Refining a Minibinder Against the Hydrolase YfiT

The target is YfiT, a metal-dependent hydrolase from Planctomycetota. Its site combines an exposed loop with neighboring helices rich in histidine, and the binder is a 79-residue miniprotein. All structures and effects on binding described here are computed rather than measured.

Target sequence: MPHFYESIPEAVRSMTDQQAVEAYAQGAEMPARAIVGLTDSQLDALPIPGTWSIRQIVVHLMDSDLIAAYRMKRIIAEDRPRLDVWDENAFVPKLRYERQSASRAAELFRVNRLVMADILRGLPVDAFARVALHPEVGELPLGVLLRLYVHHVHHHLAFIEKKRNLVGAGSIT

Starting binder: MSYDLNPEQLKIDDEESAYRLLKAWEDKGAYEYLGAFVKLAAKSLKDLKILAAVAKKFKNPEFRKQLEEHIAEAEKRFE

Structure prediction before any mutation:
């Protein structure tokens, strides 16, 4: 788990399931806040060679969270579903992330999380132990997937924060 | 978790190209990409030897130290 998906911080791992659901929901506004006031030039800038633009990061956050929410729904609704892997690096050029709307991506991220959080809040306690079968990880519990996505938005916001400063936009407010 | 890297720009073909990329990262204070870069770009001990030679060209002690630490960690994969 930790070596494949990168380590989940201890502060997130130690959350109760209810705490993790609320932290997941609290992250819903973060991509939208991260792009407030940015021009298209700032969104599309490549201040650090070899890395994504802020627009590309926000679209990635949307797609990754949509896929995660679909996986969560399957873990809840099916018995031990087999998950597909997805190639996040292929999505960036093949789906033309540089041409997508950062504001629409941030809005879809927000609404998707709020819908998914309502579903998670309604679950019986034992539902978070339900697993999917991931081809690389093996058994993946709903509770682990949830905590990965509590952290995932913060992970990418740190990259956005650095790039905002390099393009003169200042800190995320 | 991804580190927001473009894989087509992570090739370790020669010392000059690796130096140019890493120098740009040093100039921008972008130390956080070093670990992911070494893990994703170094496909052989030859690649790691190229990176080790490039690391010696950096005078900033913290940047050089972090790069060298990631190279040493990656070498364990090829033992």
């Amino acid at each position: 788990m930790p070596h494949f998906y990168e380590s989940i911080p201890e502060a997130v791992r130690s959350m109760t399931d209810q705490q993790a659901v609320e932290a997941y929901a609290q992250g819903a506004e973060m991509p939208a806040r991260a792009i407030v006031g940015l021009t298209d030039s700032q969104l599309d800038a490549l201040p650090i060679p070899g890395t994504w633009s802020i627009r590309q990061i926000v679209v990635h956050l949307m797609d990754s969270d949509l896929i995660a929410a679909y996986r969560m729904k399957r873990i809840i609704a099916e018995d031990r579903p087999r998950l597909d892997v997805w190639d996040e690096n292929a999505f960036v050029p093949k789906l033309r992330y540089e041409r997508q709307s950062a504001s629409r991506a941030a809005e879809l991220f927000r609404v998707n999380r709020l819908v998914m959080a309502d579903i998670l809040r309604g679950l019986p306690v034992d539902a978070f132990a339900r697993v999917a079968l991931h081809p690389e990880v093996g058994e993946l519990p709903l509770g682990v997937l949830l905590r990965l996505y509590v952290h995932h938005v913060h992970h990418h916001l740190a990259f956005i924060e650095k790039k905002r400063n390099l393009v003169g936009a200042g800190s995320i407010t | 978790m991804s580190y927001d890297l473009n894989p087509e720009q992570l090739k370790i073909d020669d010392e000059e190209s690796a130096y140019r990329l890493l120098k740009a990262w040093e100039d921008k204070g972008a130390y956080e990409y070093l670990g992911a870069f070494v893990k994703l770009a170094a496909k052989s001990l030859k690649d790691l030897k190229i990176l080790a030679a490039v690391a010696k060209k950096f005078k900033n002690p913290e940047f050089r130290k972090q790069l060298e630490e990631h190279i040493a960690e990656a070498e364990k994969r090829f033992e």

The target's loop runs from Pro47 to Trp52, and the adjoining helical surface includes His151, His152, His155, His156, Phe159 and Lys162. Each step alters the best design so far, called the incumbent, and is compared with it.

1. The first step is W25M/E32Q. Trp25, in the binder's first helix, rests on the target's Ile48 and Pro49 and hydrogen-bonds to the Pro49 backbone. Glu32, in the second helix, touches the target's Phe159 and forms a salt bridge with Lys162. Predicted binding worsens sharply, and no reliable complex emerges. Methionine lacks the indole's broad face and NH donor, and glutamine lacks the charge, so either loss could be responsible.

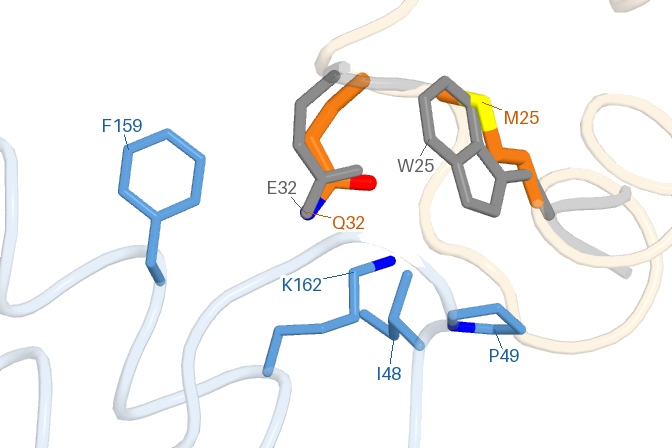
W25M/E32Q overlaid on the incumbent's pose near Ile48, Pro49, Phe159 and Lys162, with old side chains gray, new ones orange and target residues blue. These views use one predicted model apiece and draw its polar contacts as dashes; the description keeps to bonds found in a majority of the models.

2. In Y3S/L5N/Y33H, two changes fall in the binder's N-terminal loop and one in its second helix. Tyr3 lies against the target's His155 and Phe159, the Leu5 backbone bonds to Trp52, and Tyr33 contacts Ile48, Thr51 and Phe159. With these installed, the design is expected to prove a far inferior binder. Its position on the target becomes uncertain, plausibly because both tyrosines flanking Phe159 give way to smaller residues.

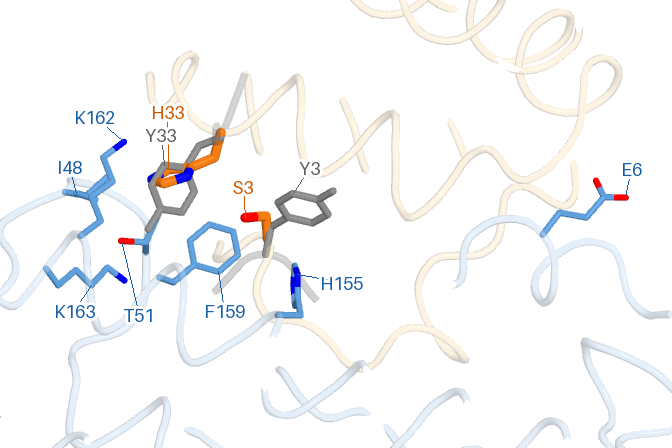
Y3S and Y33H with the target's Ile48, Thr51, His155 and Phe159.

3. Y3R/L21A replaces the same Tyr3, along with Leu21, a first-helix residue touching the target's Pro49. The variant behaves in the model as a severely compromised binder, without a dependable placement. Arginine may be a poor substitute for a ring against the target's His155 and Phe159, while alanine offers Pro49 less surface.

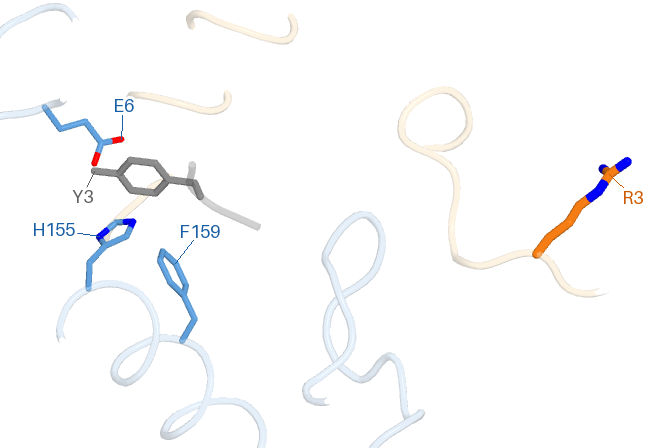
Y3R superimposed on the incumbent's pose beside the target's His155 and Phe159.

4. N6W/E32Q again neutralizes the partner of the target's Lys162. It also replaces the binder's loop residue Asn6, which hydrogen-bonds to the target's Gly50, Thr51 and Trp52. Computed binding falls steeply, and the complex is not credibly modelled. Tryptophan may be too bulky for this close approach, although the lost charge could also account for the result.

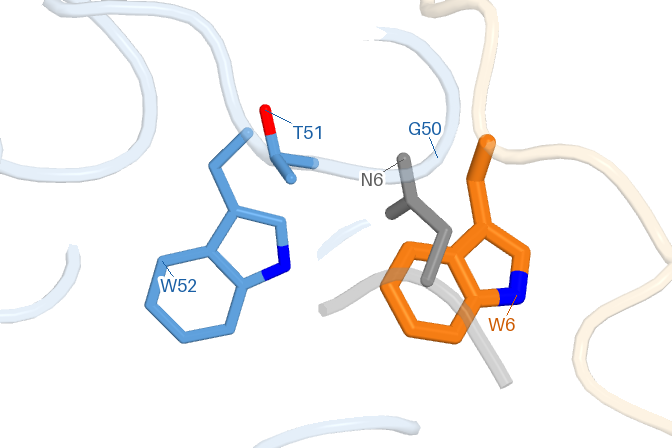
N6W placed on the incumbent's pose near the target's Gly50, Thr51 and Trp52.

5. Q9M/A30M alters two loop residues of the binder. Gln9 touches the target's Gly50 and bonds to its backbone, while Ala30 sits against Ile48. The result is predicted to be a much poorer binder. Met9 keeps the contact without the bond, and Met30 reaches both Ile48 and Lys162. However, the binder's Trp25 leaves Ile48, and its Gly29 loses a backbone bond to Lys162. The longer side chain at position 30 may be crowding out its neighbors.

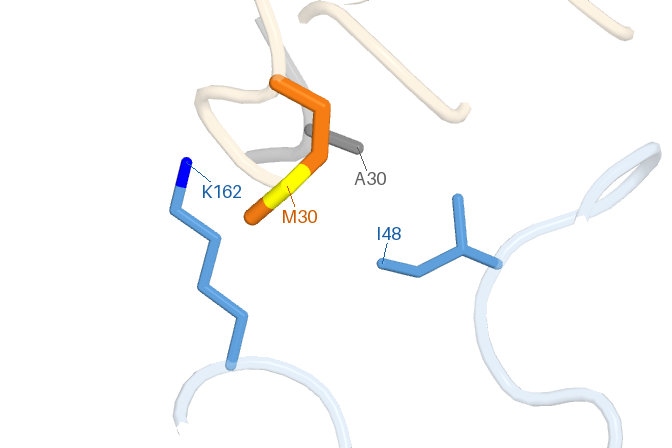
A30M with the target's Ile48 and Lys162.

6. Next comes D4P/D13K. In the binder's N-terminal loop, Asp4 pairs backbone to backbone with the target's Trp52, contacts Trp52, Ile57 and Phe159, and hydrogen-bonds to His156. Asp13 has no lasting target contact. The variant is modelled as an improved binder and becomes the incumbent. Pro4 retains the backbone pairing and the packing, and now lies against His156, while the binder's Ser2 gains a bond to the target's His60. A nonpolar ring probably suits this largely hydrophobic spot and may stiffen the loop. Lys13 stays clear of the target, but an indirect contribution cannot be excluded.

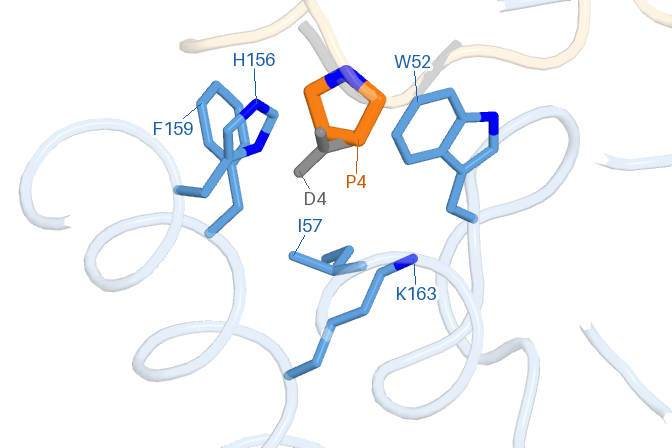
D4P among the target's Trp52, Ile57, His156 and Phe159.

7. S2D/Q9I/L21M changes the binder's Ser2, which bonds to the target's His60 and Glu88 and, through its backbone, to His155. It also replaces Gln9 at the target's Gly50 and Leu21 at Pro49. Predicted binding holds roughly level, so the incumbent stays. Asp2 bonds to His60, His152 and His156 but brings its negative charge close to Glu88. Ile9 touches Gly50 without bonding, and Met21 only grazes Pro49. The binder's Asn6 loses its bonds to Thr51 and Trp52, and its Leu10 leaves Gly50. Gains and losses may cancel.

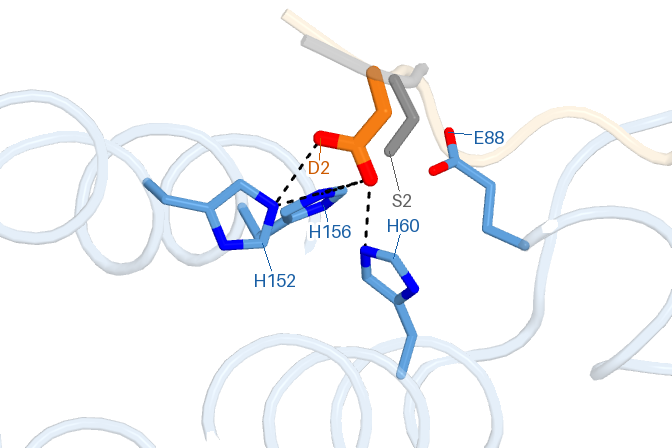
S2D near the target's His60, Glu88, His152 and His156.

8. L40I/F58M/I71V changes residues in the binder's second helix, a later loop and its fourth helix, none in steady contact with the target. With these installed, the design is expected to be a superior binder, and it becomes the incumbent. The new side chains also stay off the target, so contacts do not explain the gain. Altered packing within the binder is one possibility.

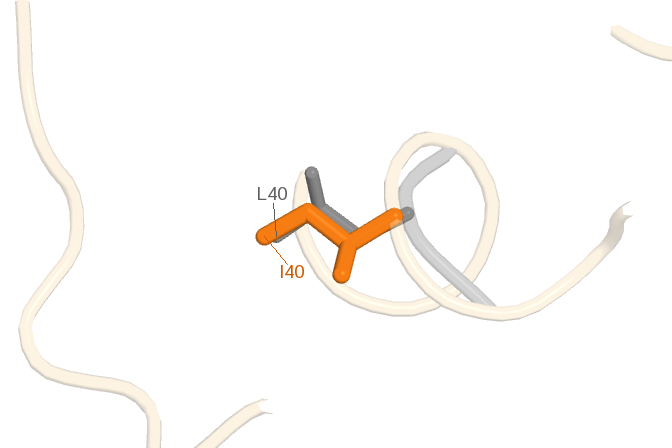
L40I, with no target residue close enough to be drawn.

9. N6D/L10F returns to the binder's N-terminal loop, where Asn6 bonds along the target's Gly50 to Trp52 and Leu10 touches Gly50. The variant is computed to be a badly compromised binder, with no trustworthy docked structure. Aspartate exchanges an amide donor for a charge, which may be unfavorable beside the target's backbone, and phenylalanine adds bulk nearby.

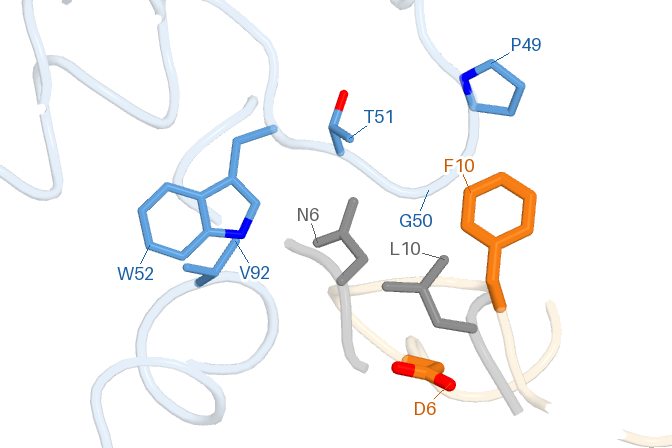
N6D/L10F overlaid on the incumbent's pose beside the target's Pro49, Gly50, Thr51 and Trp52.

10. L5M/A30L/Y33H replaces the binder's Leu5, whose backbone bonds to the target's Trp52, together with Ala30 and Tyr33, which both touch Ile48. Modelled binding deteriorates greatly, leaving the binder's placement unresolved. Crowding at position 30 would fit step 5, and reduced aromatic coverage at position 33 would fit step 2.

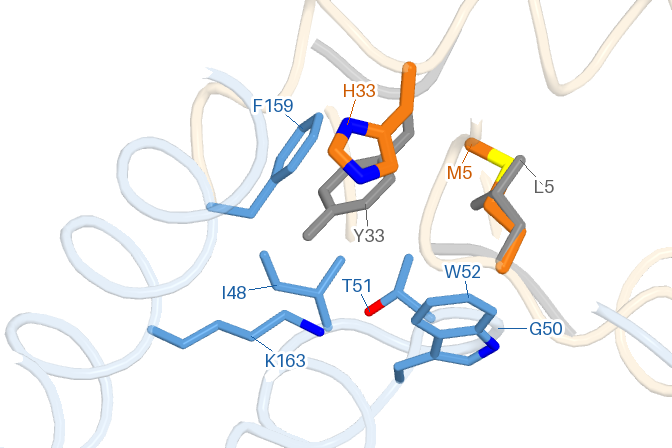
L5M and Y33H near the target's Ile48, Thr51, Trp52 and Phe159.

11. M1A/L5M/W25E shortens the binder's Met1, which lies across the target's His151, His152 and His155. It also replaces Leu5 at the target's Trp52 and Trp25 at Ile48 and Pro49. The design is predicted to prove a far weaker binder, and no convincing complex forms. Glutamate seems ill suited to the nonpolar patch that the indole covered, and alanine probably cannot span the histidines.

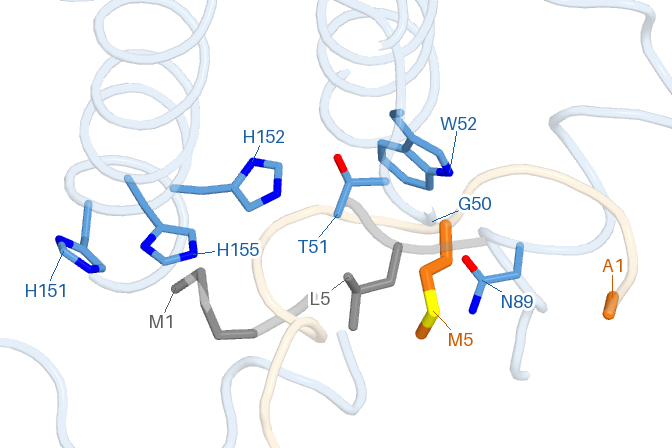
M1A and L5M with the target's Trp52, His151, His152 and His155.

12. P7H/K28L changes the binder's loop residue Pro7, which touches the target's Asn89, and Lys28 in the first helix, which touches Leu166. The variant behaves in the model much like the incumbent, which is retained. His7 adds a hydrogen bond to Asn89, while Leu28 contacts Ile48 and bonds through its backbone to Lys162. The binder's Asn6 loses its bonds to Thr51 and Trp52, perhaps offsetting these additions.

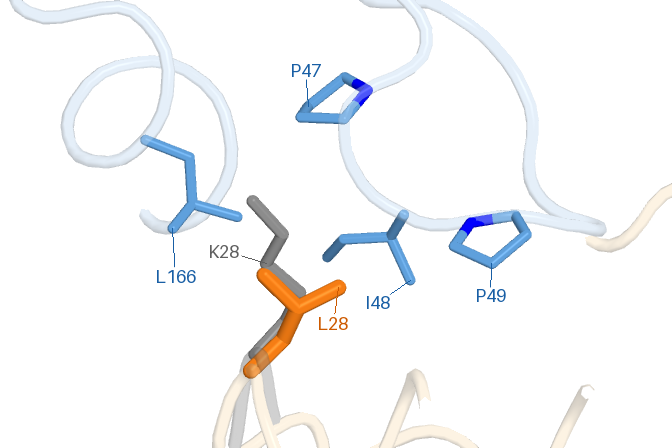
K28L near the target's Pro47, Ile48, Pro49 and Leu166.

13. P7H/G29N repeats the change beside the target's Asn89 and replaces the binder's Gly29, whose backbone bonds to Lys162. Predicted binding is about unchanged, and the incumbent stands. His7 again bonds to Asn89, Asn29 preserves the backbone bond, and the binder's Lys28 gains its own to Lys162. Asn6 gives up the same bonds as in step 12, suggesting that His7 trades one polar interaction for others.

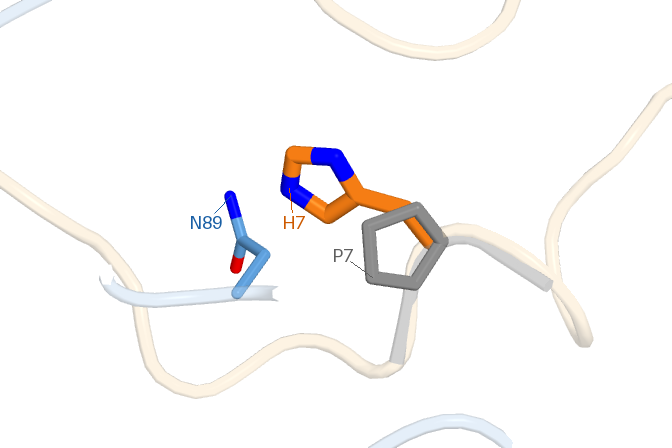
P7H beside the target's Asn89.

14. L5V/Q9G/A30R alters the binder's Leu5 at the target's Trp52, Gln9 at Gly50 and Ala30 at Ile48. With these installed, the design is expected to bind far less well, and its pose cannot be assigned with confidence. Arginine is another large replacement for Ala30, now with a charge beside a nonpolar residue. Valine and glycine may also disturb the N-terminal loop's shape.

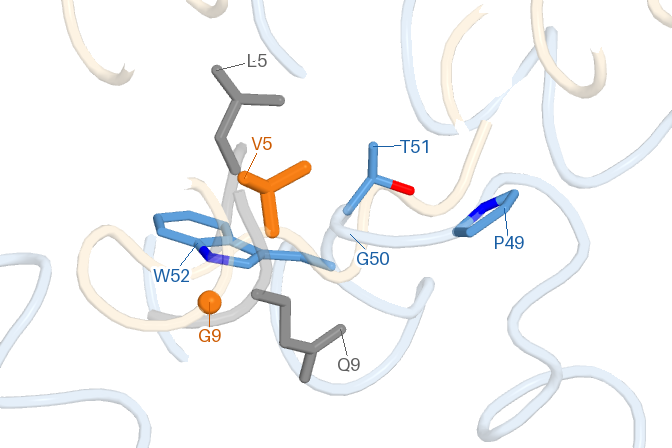
L5V and Q9G superimposed on the incumbent's pose along the target's Pro49 to Trp52.

15. W25R/A30Q/E32M replaces the binder's Trp25 and Ala30, both against the target's Ile48, and Glu32, the partner of Lys162. The variant is modelled as a heavily compromised binder with no reliable pose. It removes the indole, enlarges position 30 and gives up the salt bridge's charge, any of which might be enough.

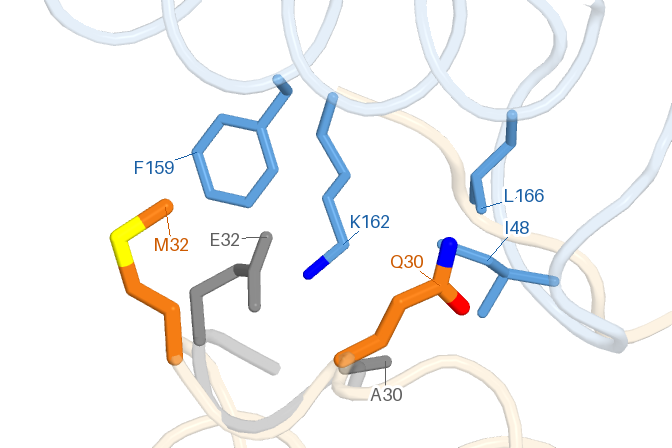
A30Q and E32M placed on the incumbent's pose near the target's Ile48, Phe159, Lys162 and Leu166.

The best design is the incumbent from step 8, carrying D4P/D13K/L40I/F58M/I71V. It is predicted to bind better than the starting design, with a confidently modelled interface.

Final binder: MSYPLNPEQLKIKDEESAYRLLKAWEDKGAYEYLGAFVKIAAKSLKDLKILAAVAKKMKNPEFRKQLEEHVAEAEKRFE

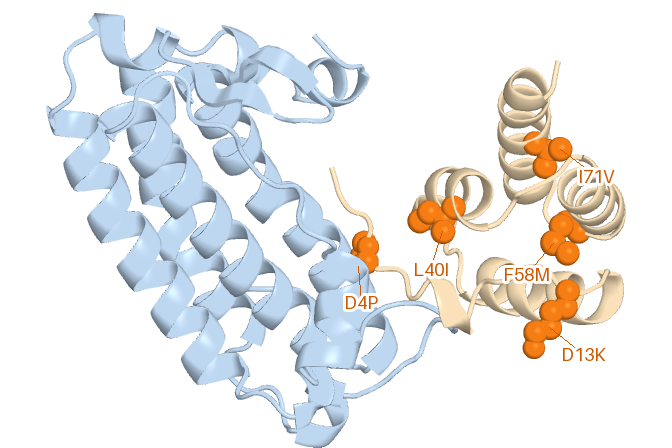
The final complex, with the target pale blue, the binder pale orange and side chains that differ from the start as orange spheres.

The predictions favor a binder that grips the target's Pro47 to Trp52 loop and covers the helical surface around Phe159. Because changes always came in groups, the preference at any single position remains an inference.

In the binder's N-terminal loop, the favored arrangement has a long nonpolar Met1 across the target's histidines, a small polar Ser2 near His60 and Glu88, and an aromatic Tyr3 against His155 and Phe159. Pro4 fits among the target's Trp52, Ile57, His156 and Phe159. The backbone of binder residues 4 to 6 bonds to the target's loop. Leu5 and Asn6 are best kept, although some of Asn6's hydrogen bonds can be lost in otherwise equivalent designs.

Farther along the binder, the predictions favor Trp25 over the target's Ile48 and Pro49, a small Ala30 against Ile48, an acidic Glu32 facing Lys162, and Tyr33 between Ile48 and Phe159. Binder positions 2, 7, 9, 21, 28 and 29 accept some substitutions without predicted gain, and positions away from the interface are worth exploring. The changes to avoid are replacing these aromatic residues, enlarging Ala30 and neutralizing Glu32, since every variant that does so is predicted to bind far worse.